# Substitutions in a nanobody against a bacterial RelE-like nuclease domain

The surface covered by the binder combined hydrophobic and aromatic side chains on the target's strands with loops rich in charged residues. The target was a bacterial Phage-Barnase-EndoU-ColicinE5/D-RelE like nuclease 3 domain-containing protein, possibly a single domain of it, and the binder was a 118-residue nanobody (VHH). All structures and binding effects described here came from computation rather than measurement.

Target sequence: MVTDILPENILFEVEDVFGKKVRTTKSYWQKIKTDKHRELKFEFQDVIRTLQNPDEVNLSVRDKYIRLFFKNFERETLIVLVKYLNDHGFVVTVYQTTKAKRKGEKLWPK

Starting nanobody: QLQLVESGGGLVQAGGSLRLSCTASGSTIRMGWFRQGPGKEREFVASIFPDTGSTYYADSVKGRFTISRDNAKNTLYLQMNSLKSEDTAVYYCAAMSFSSLSGGYDHWGKGTRVTVSS

Predicted complex (target, then binder):
């Protein structure tokens, strides 16, 4: 639930490949960036690229309101988890890996 | 409320093996193991993102410990091999819930004690 987010704290809000507006906040992005246990090497612009031009999007097997956006970069795959409420999505977390299992229903490409 | 319950701790000789379990009462974005040795700060051990199976390990345990998850049972495991005395600690299961606003681990178990005798 992200109904308490103040407008001036928004880092970005962009349309994803499904036409839904997806956002994150400056404070939330800072927490994602400072997670020392997975050393995120990507910037928020890479998240935007992933939302708008993913290689694949799958439904989470654990939460039907979560979609996983996959985008392959030179050495690693960026994974962006988005939770949708109504017509809007919120970036829940972002991580990278050299090996990612593709689970759940594939939603994109069709 | 997401609940985490660890089990499997005990006394084991150096060089031995032990498997810890953690049962979650609900779905999670990320799960992990942390530990706190005597007189030390709590430290990261391993984590997994259930939807992709992606895993991460502290350097001190790479090659010896394996994190895994049984998705059907909502249960997290830590297989600990080649145990050393410095692995003695209380081990905590942790999770990032789908309702987390912190971007980090927002639920913690009570811990299970592992003692490695020399």

Residues were numbered sequentially along each chain, without an antibody numbering scheme. Each mutant was compared with its parent, the best design up to that point.

## S102E

S102E was predicted to reduce affinity for the target relative to the starting nanobody. Binder Ser102, in CDR3, had only grazed target Lys31. The glutamate mutant could not be placed reliably on the target, so no contacts were available to explain the decline. The substitution was dropped.

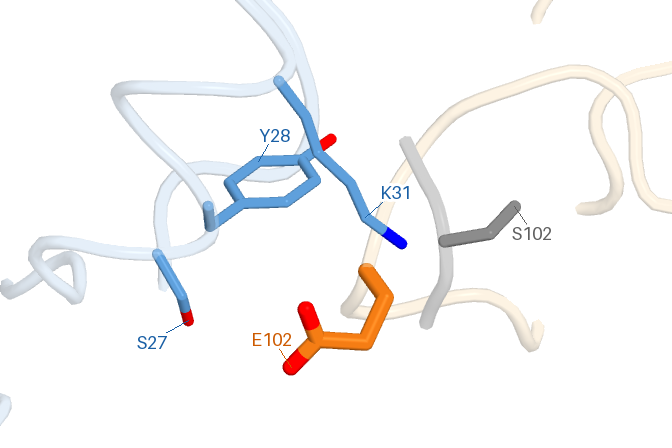
S102E near target Ser27, Tyr28 and Lys31, with the old side chain in gray, the new one in orange and target residues in blue. In every panel, a dashed line is a polar contact in that particular model; the text goes by what most predictions agree on, which may be fewer bonds.

## G53D

Predicted binding after G53D was far better than that of the parent. Binder Gly53, in CDR2, had made no stable contact, whereas aspartate lay against target Lys101 and formed salt bridges with Lys101 and Lys103. Neighbouring binder Ser54 also reached target Thr97 and Lys99. Charge pairing with this lysine-rich loop probably outweighed the polar contacts that binder Pro50 and Asp51 lost with target Arg62. G53D was carried forward.

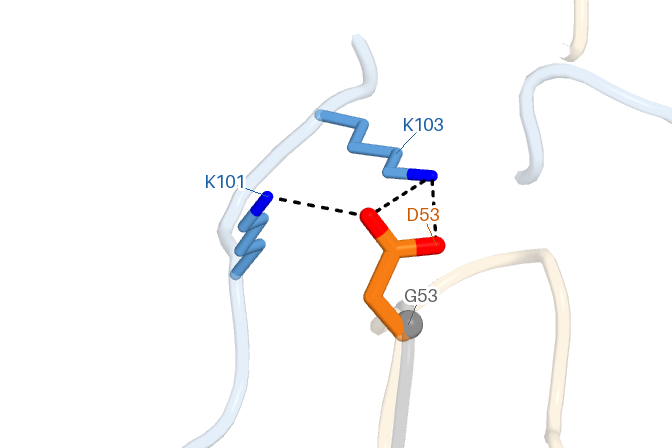
G53D beside target Lys101 and Lys103.

## F98S and G103F

When F98S and G103F were introduced together, modelled binding improved greatly. Binder Phe98 had rested against target Arg62, Asp63 and Ile66; serine instead hydrogen-bonded to Asp63 and, through its backbone, to target Lys83. Binder Gly103 had scarcely reached target Asp35, but phenylalanine spread across target Tyr28, Lys31, Ile32, Asp35 and Thr93. Burial of the new ring was a plausible source of the gain, although neither substitution was tested alone. Both entered the parent.

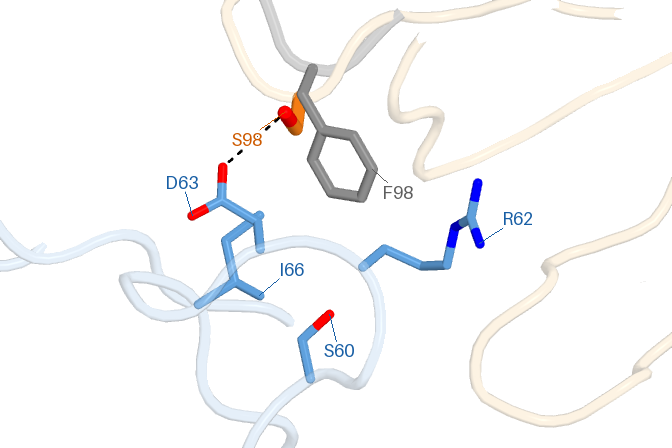
F98S with target Ser60, Arg62, Asp63 and Ile66.

## Y56G

With Y56G, recognition of the target was predicted to continue essentially unaltered. Binder Tyr56 had contacted target His37 and Tyr95 and hydrogen-bonded to the Gln96 backbone, while glycine merely brushed target Arg38. New hydrogen bonds from binder Ser54 to target Arg38 and Thr97, and contact between binder Phe49 and Arg38, may have compensated for the missing ring. The parent kept Tyr56.

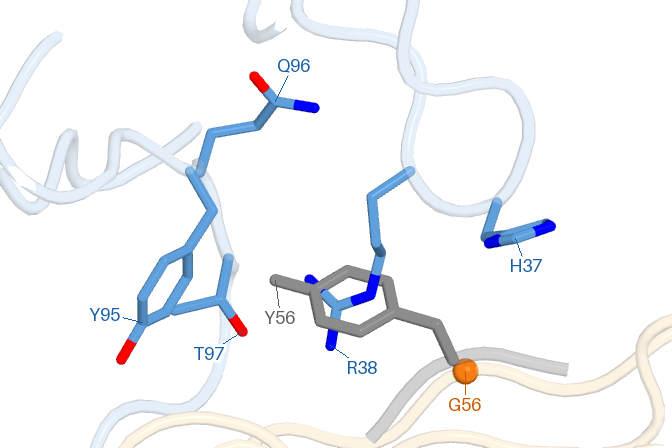
Y56G with target His37, Arg38, Tyr95, Gln96 and Thr97.

## M96I

The M96I mutant was predicted to bind the target far more weakly. Binder Met96, at the base of CDR3, had lightly touched target Tyr28 and Val92, and isoleucine made no persistent contact. The backbone of binder Thr28 also lost its hydrogen bond to target Arg62. These modest changes did not readily explain so large a drop, though a β-branched side chain might have disturbed the loop's support. Met96 was retained.

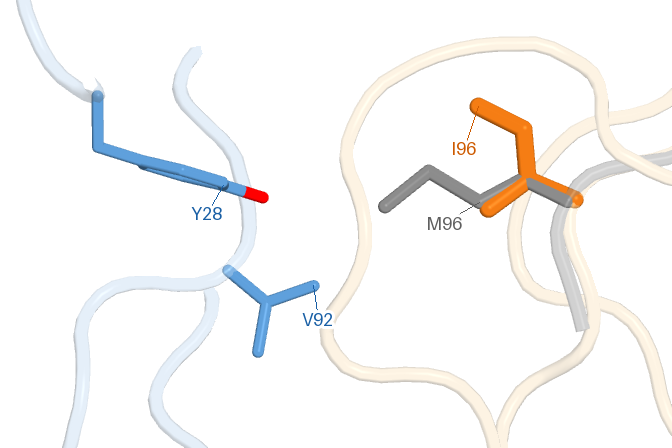
M96I near target Tyr28 and Val92.

## F49L

Compared with the parent, F49L was predicted to reduce affinity sharply. Both phenylalanine and leucine at this CDR2 position lay against target Tyr95, but in the mutant binder Thr52 no longer hydrogen-bonded to that tyrosine. The aromatic ring may have helped align the loop on the target strand. Contacts gained by binder Ser54 and Met96 evidently did not compensate, and Phe49 stayed.

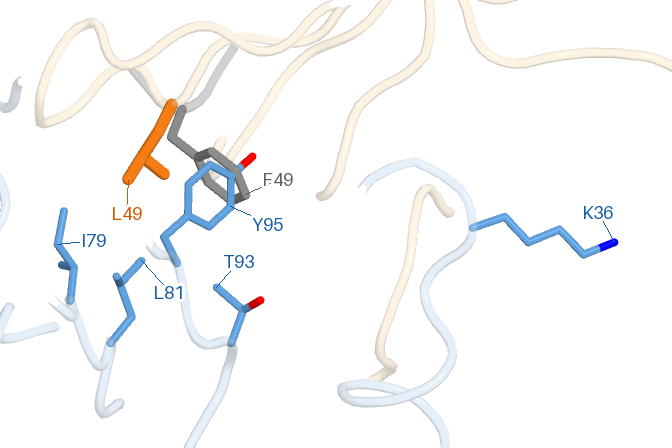
F49L among target Lys36, Ile79, Leu81, Thr93 and Tyr95.

## S98R

Computed binding after S98R was far worse than that of the parent. Arginine kept the contact with target Asp63 and the backbone hydrogen bond to target Lys83, but lost the serine's hydrogen bond to Asp63 and formed no salt bridge in its place. An added positive charge near target Arg62 and Lys83 may have been unfavorable. The substitution was not kept.

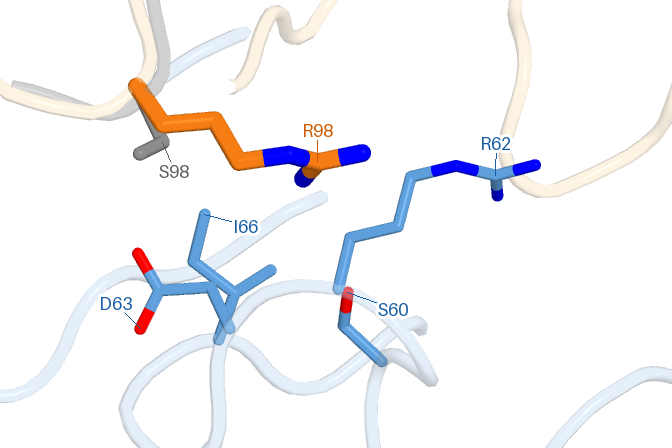
S98R with target Ser60, Arg62, Asp63 and Ile66.

## S102D

When S102D was introduced, predicted binding held steady. Binder Ser102 only skimmed target Tyr28 in this parent, and aspartate formed a salt bridge with target Lys31. At the interface edge, such a pair may barely repay the cost of displacing water. Glutamate had fared worse here, but in a different parent, so the difference could not be assigned to side-chain length. Ser102 remained.

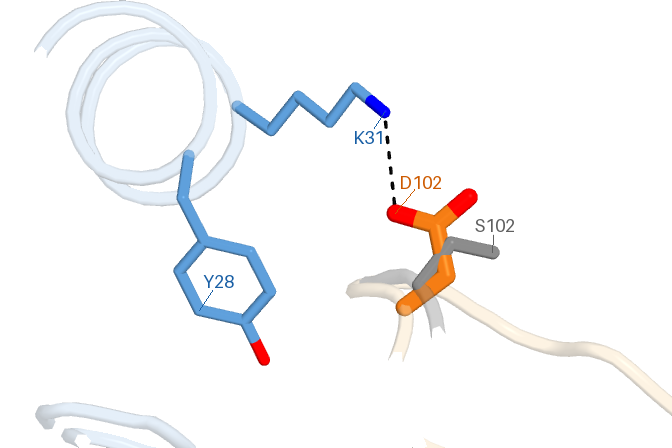
S102D beside target Tyr28 and Lys31.

## D53G and S98L

With D53G and S98L together, recognition of the target was predicted to deteriorate severely. Returning binder position 53 to glycine removed the salt bridges to target Lys101 and Lys103. Binder Leu98 still touched target Asp63, but its side chain could not hydrogen-bond to it, and binder Ser27, Thr28 and Asn74 lost hydrogen bonds to target Arg62. The earlier G53D result implicated the missing aspartate, while leucine's share remained unknown. Neither substitution was adopted.

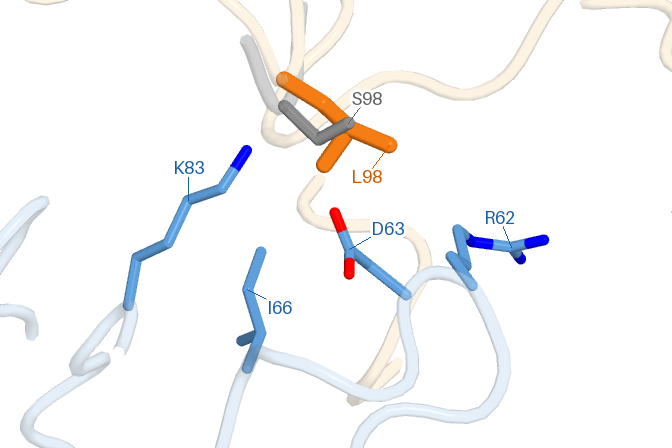
S98L with target Arg62, Asp63, Ile66 and Lys83.

## Y105H

The Y105H mutant was predicted to bind the target more strongly. Neither tyrosine nor histidine at this CDR3 position made lasting contact with the target, so the effect was presumably indirect. Binder Ile29 now met target Leu81, and binder Arg30 lay against and hydrogen-bonded to target His37. Meanwhile, binder Phe103 withdrew from target Lys31, Ile32 and Asp35. The exchange suggested closer seating of CDR1, and Y105H was carried forward.

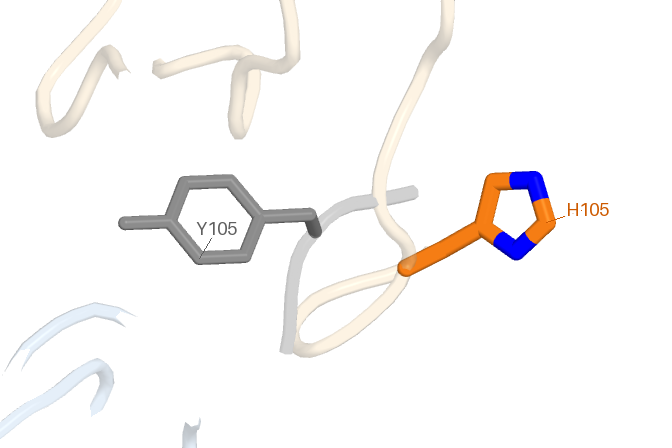
Y105H, with the old binder laid onto the new pose and no target residue close enough to be drawn.

## R30S and D51P

R30S and D51P together were predicted to reduce affinity greatly. Binder Arg30 had formed a salt bridge with target Asp35 and a hydrogen bond with target His37. Binder Asp51 had hydrogen-bonded to target Ser60 and the Val61 backbone. The mutant gave no dependable model of the complex. Serine lacks arginine's reach and charge, and proline lacks aspartate's carboxylate, so either change could have contributed. The parent was unchanged.

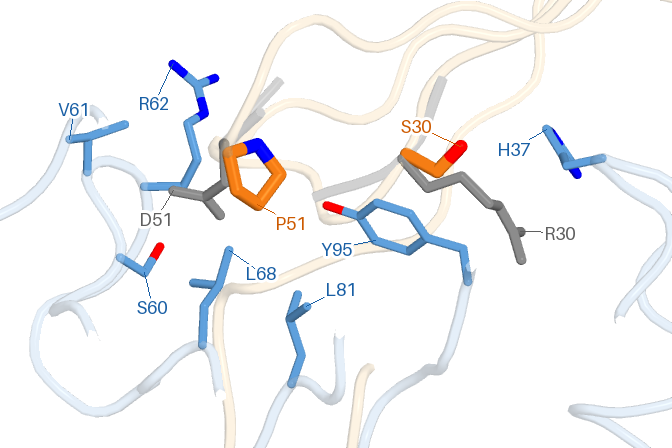
R30S and D51P laid onto the earlier design's pose, with target His37, Ser60, Val61, Arg62, Leu68, Leu81 and Tyr95.

## T52V

Modelled binding after T52V was far worse than that of the parent. Binder Thr52 had nestled among target Phe70, Ile79, Tyr95 and Ala100, hydrogen-bonding to Tyr95. Valine, similar in shape, kept most of this packing and the backbone hydrogen bond with target Lys101, but had no hydroxyl for Tyr95. That loss was the likeliest cause, although binder Ile29 and Arg30 also lost contacts while binder Phe103 regained others. Thr52 was kept.

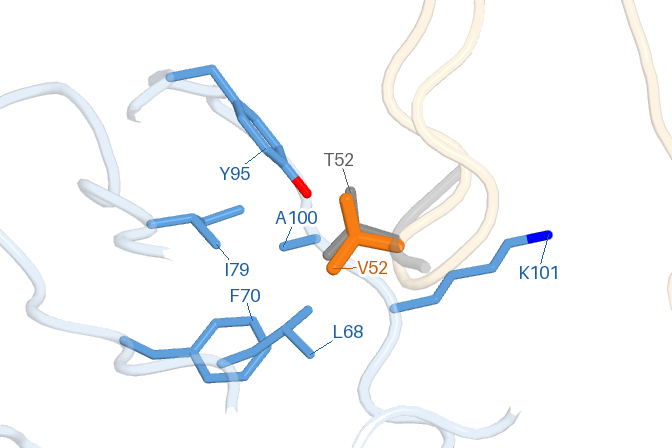
T52V among target Leu68, Phe70, Ile79, Tyr95, Ala100 and Lys101.

## S47Q

When S47Q was introduced, predicted binding declined. Binder Ser47, just before CDR2, had sat against target His37 and hydrogen-bonded to its backbone. Glutamine made only glancing contact with target His37 and Arg38. Binder Arg30 also lost its hold on His37, and binder Phe34 parted from target Lys36, suggesting that the longer side chain crowded this target loop. Ser47 was retained.

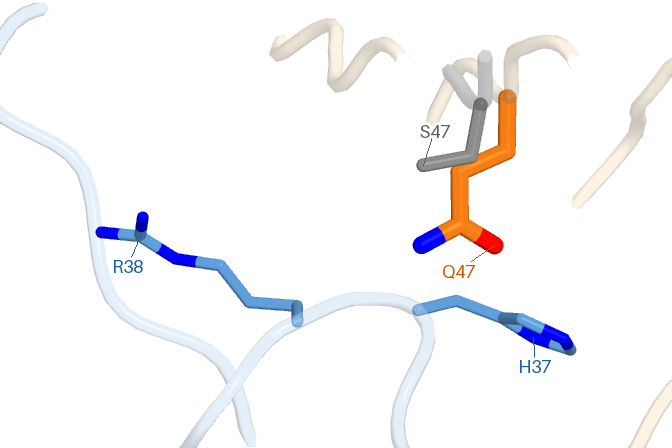
S47Q beside target His37 and Arg38.

## T52I

With T52I, recognition of the target was expected to deteriorate markedly. No trustworthy bound arrangement emerged, so the new contacts were unknown. Like valine, isoleucine lacks the hydroxyl that binder Thr52 offered to target Tyr95, and it also adds bulk. Both results suggested that hydrophobicity alone did not satisfy this site, despite nearby target Phe70 and Ile79. The substitution was discarded.

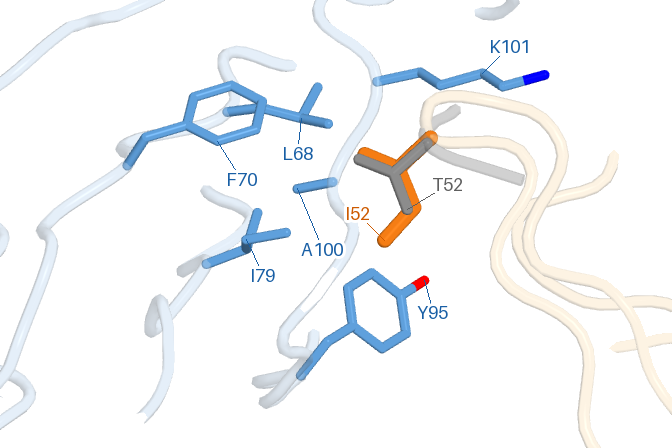
T52I with target Leu68, Phe70, Ile79, Tyr95, Ala100 and Lys101.

## M31V and D53Y

The mutant carrying M31V and D53Y was predicted to bind far more weakly. Binder Met31 had made marginal contact with target His37, and binder Asp53 had paired with target Lys101 and Lys103. Neither replacement engaged the target consistently, and the nanobody shifted, losing CDR1 contacts with target His37, Arg62 and Leu81. Loss of the negative charge fitted the other results at position 53, but a contribution from M31V could not be excluded. Both were dropped.

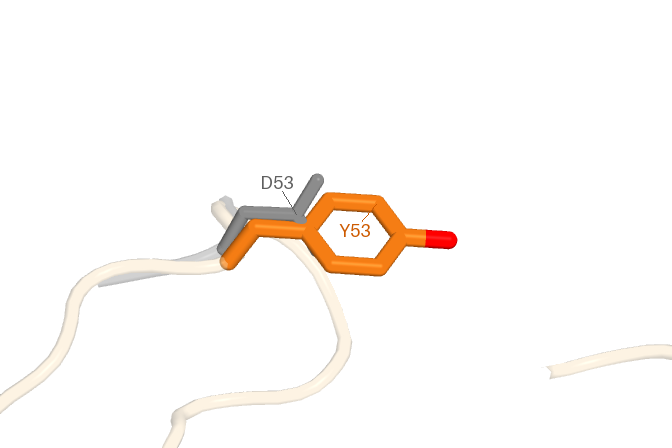
D53Y, with the old binder laid onto the new pose and no target residue near enough to appear.

## D51P

D51P alone was predicted to lower affinity far below that of the parent. As with the earlier double mutant, the complex could not be modelled with confidence. Proline could not reproduce the carboxylate's hydrogen bonding near target Ser60 and Val61, and it may also have distorted CDR2 directly after binder Pro50. D51P thus sufficed for a large predicted loss, leaving the effect of R30S unresolved. Asp51 stayed.

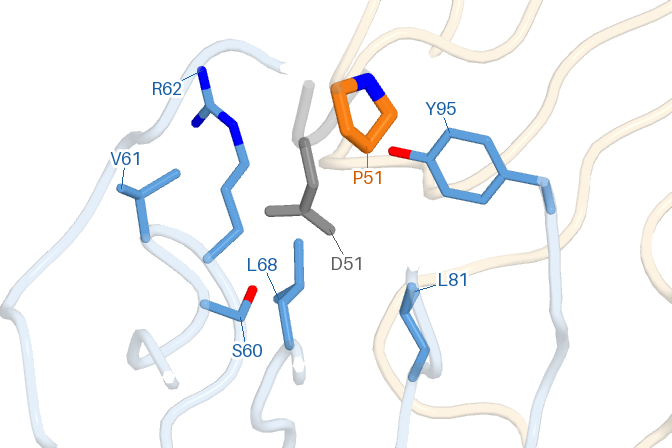
D51P with target Ser60, Val61, Arg62, Leu68, Leu81 and Tyr95.

## S98F and L101G

Predicted binding after S98F and L101G was on par with that of the parent. Binder Phe98 kept serine's contacts with target Asp63 and Lys83 and also reached target Arg62 and Ile66. This was perhaps offset by hydrogen bonds to Arg62 lost from binder Ser27 and Asn74. Binder position 101 stayed largely clear of the target as either leucine or glycine. Barring compensation by L101G, the result suggested that the earlier joint gain owed more to G103F than to F98S. The parent was retained.

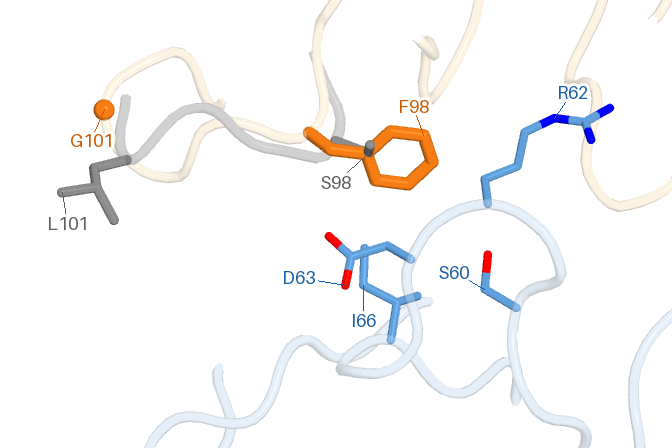
S98F and L101G with target Ser60, Arg62, Asp63 and Ile66.

## G53D, F98S, G103F and Y105H combined

The best design overall carried G53D, F98S, G103F and Y105H. It was predicted to bind far better than the starting nanobody, and its interface was modelled with confidence.

Final nanobody: QLQLVESGGGLVQAGGSLRLSCTASGSTIRMGWFRQGPGKEREFVASIFPDTDSTYYADSVKGRFTISRDNAKNTLYLQMNSLKSEDTAVYYCAAMSSSSLSFGHDHWGKGTRVTVSS

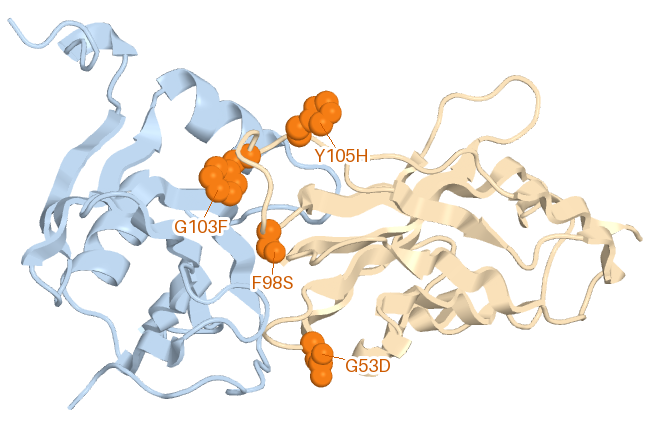
The whole final complex, with the target in pale blue, the binder in pale orange and side chains that differ from the start as orange spheres.

## What the predictions favored

Much of the predicted interface rested on the binder's CDR2. The predictions favored an aromatic ring at position 49 against target Tyr95, aspartate at 51 beside target Ser60 and Val61, a small hydroxyl-bearing threonine at 52, and a negative charge at 53 facing target Lys101 and Lys103. Around target His37, compact binder Ser47 was preferred to glutamine. Binder Arg30 engaged the same target loop, though its contribution was never isolated.

In CDR3, the favored binder had methionine at 96, histidine at 105, apparently acting indirectly, and phenylalanine at 103, which finally lay against target Tyr28, Lys83 and Val92. Binder position 98 accommodated serine or phenylalanine in the combinations tested, while removing the ring at 56 or adding aspartate at 102 made little predicted difference.

The predictions argued against leucine at binder position 49, proline at 51, valine or isoleucine at 52, and removal of the acid at 53. They also disfavored isoleucine at 96, arginine at 98 and, in the starting nanobody, glutamate at 102. Overall, they favored a binder that combined aromatic packing with well-placed hydrogen bonds and presented an acidic side chain to the target's lysine-rich loop.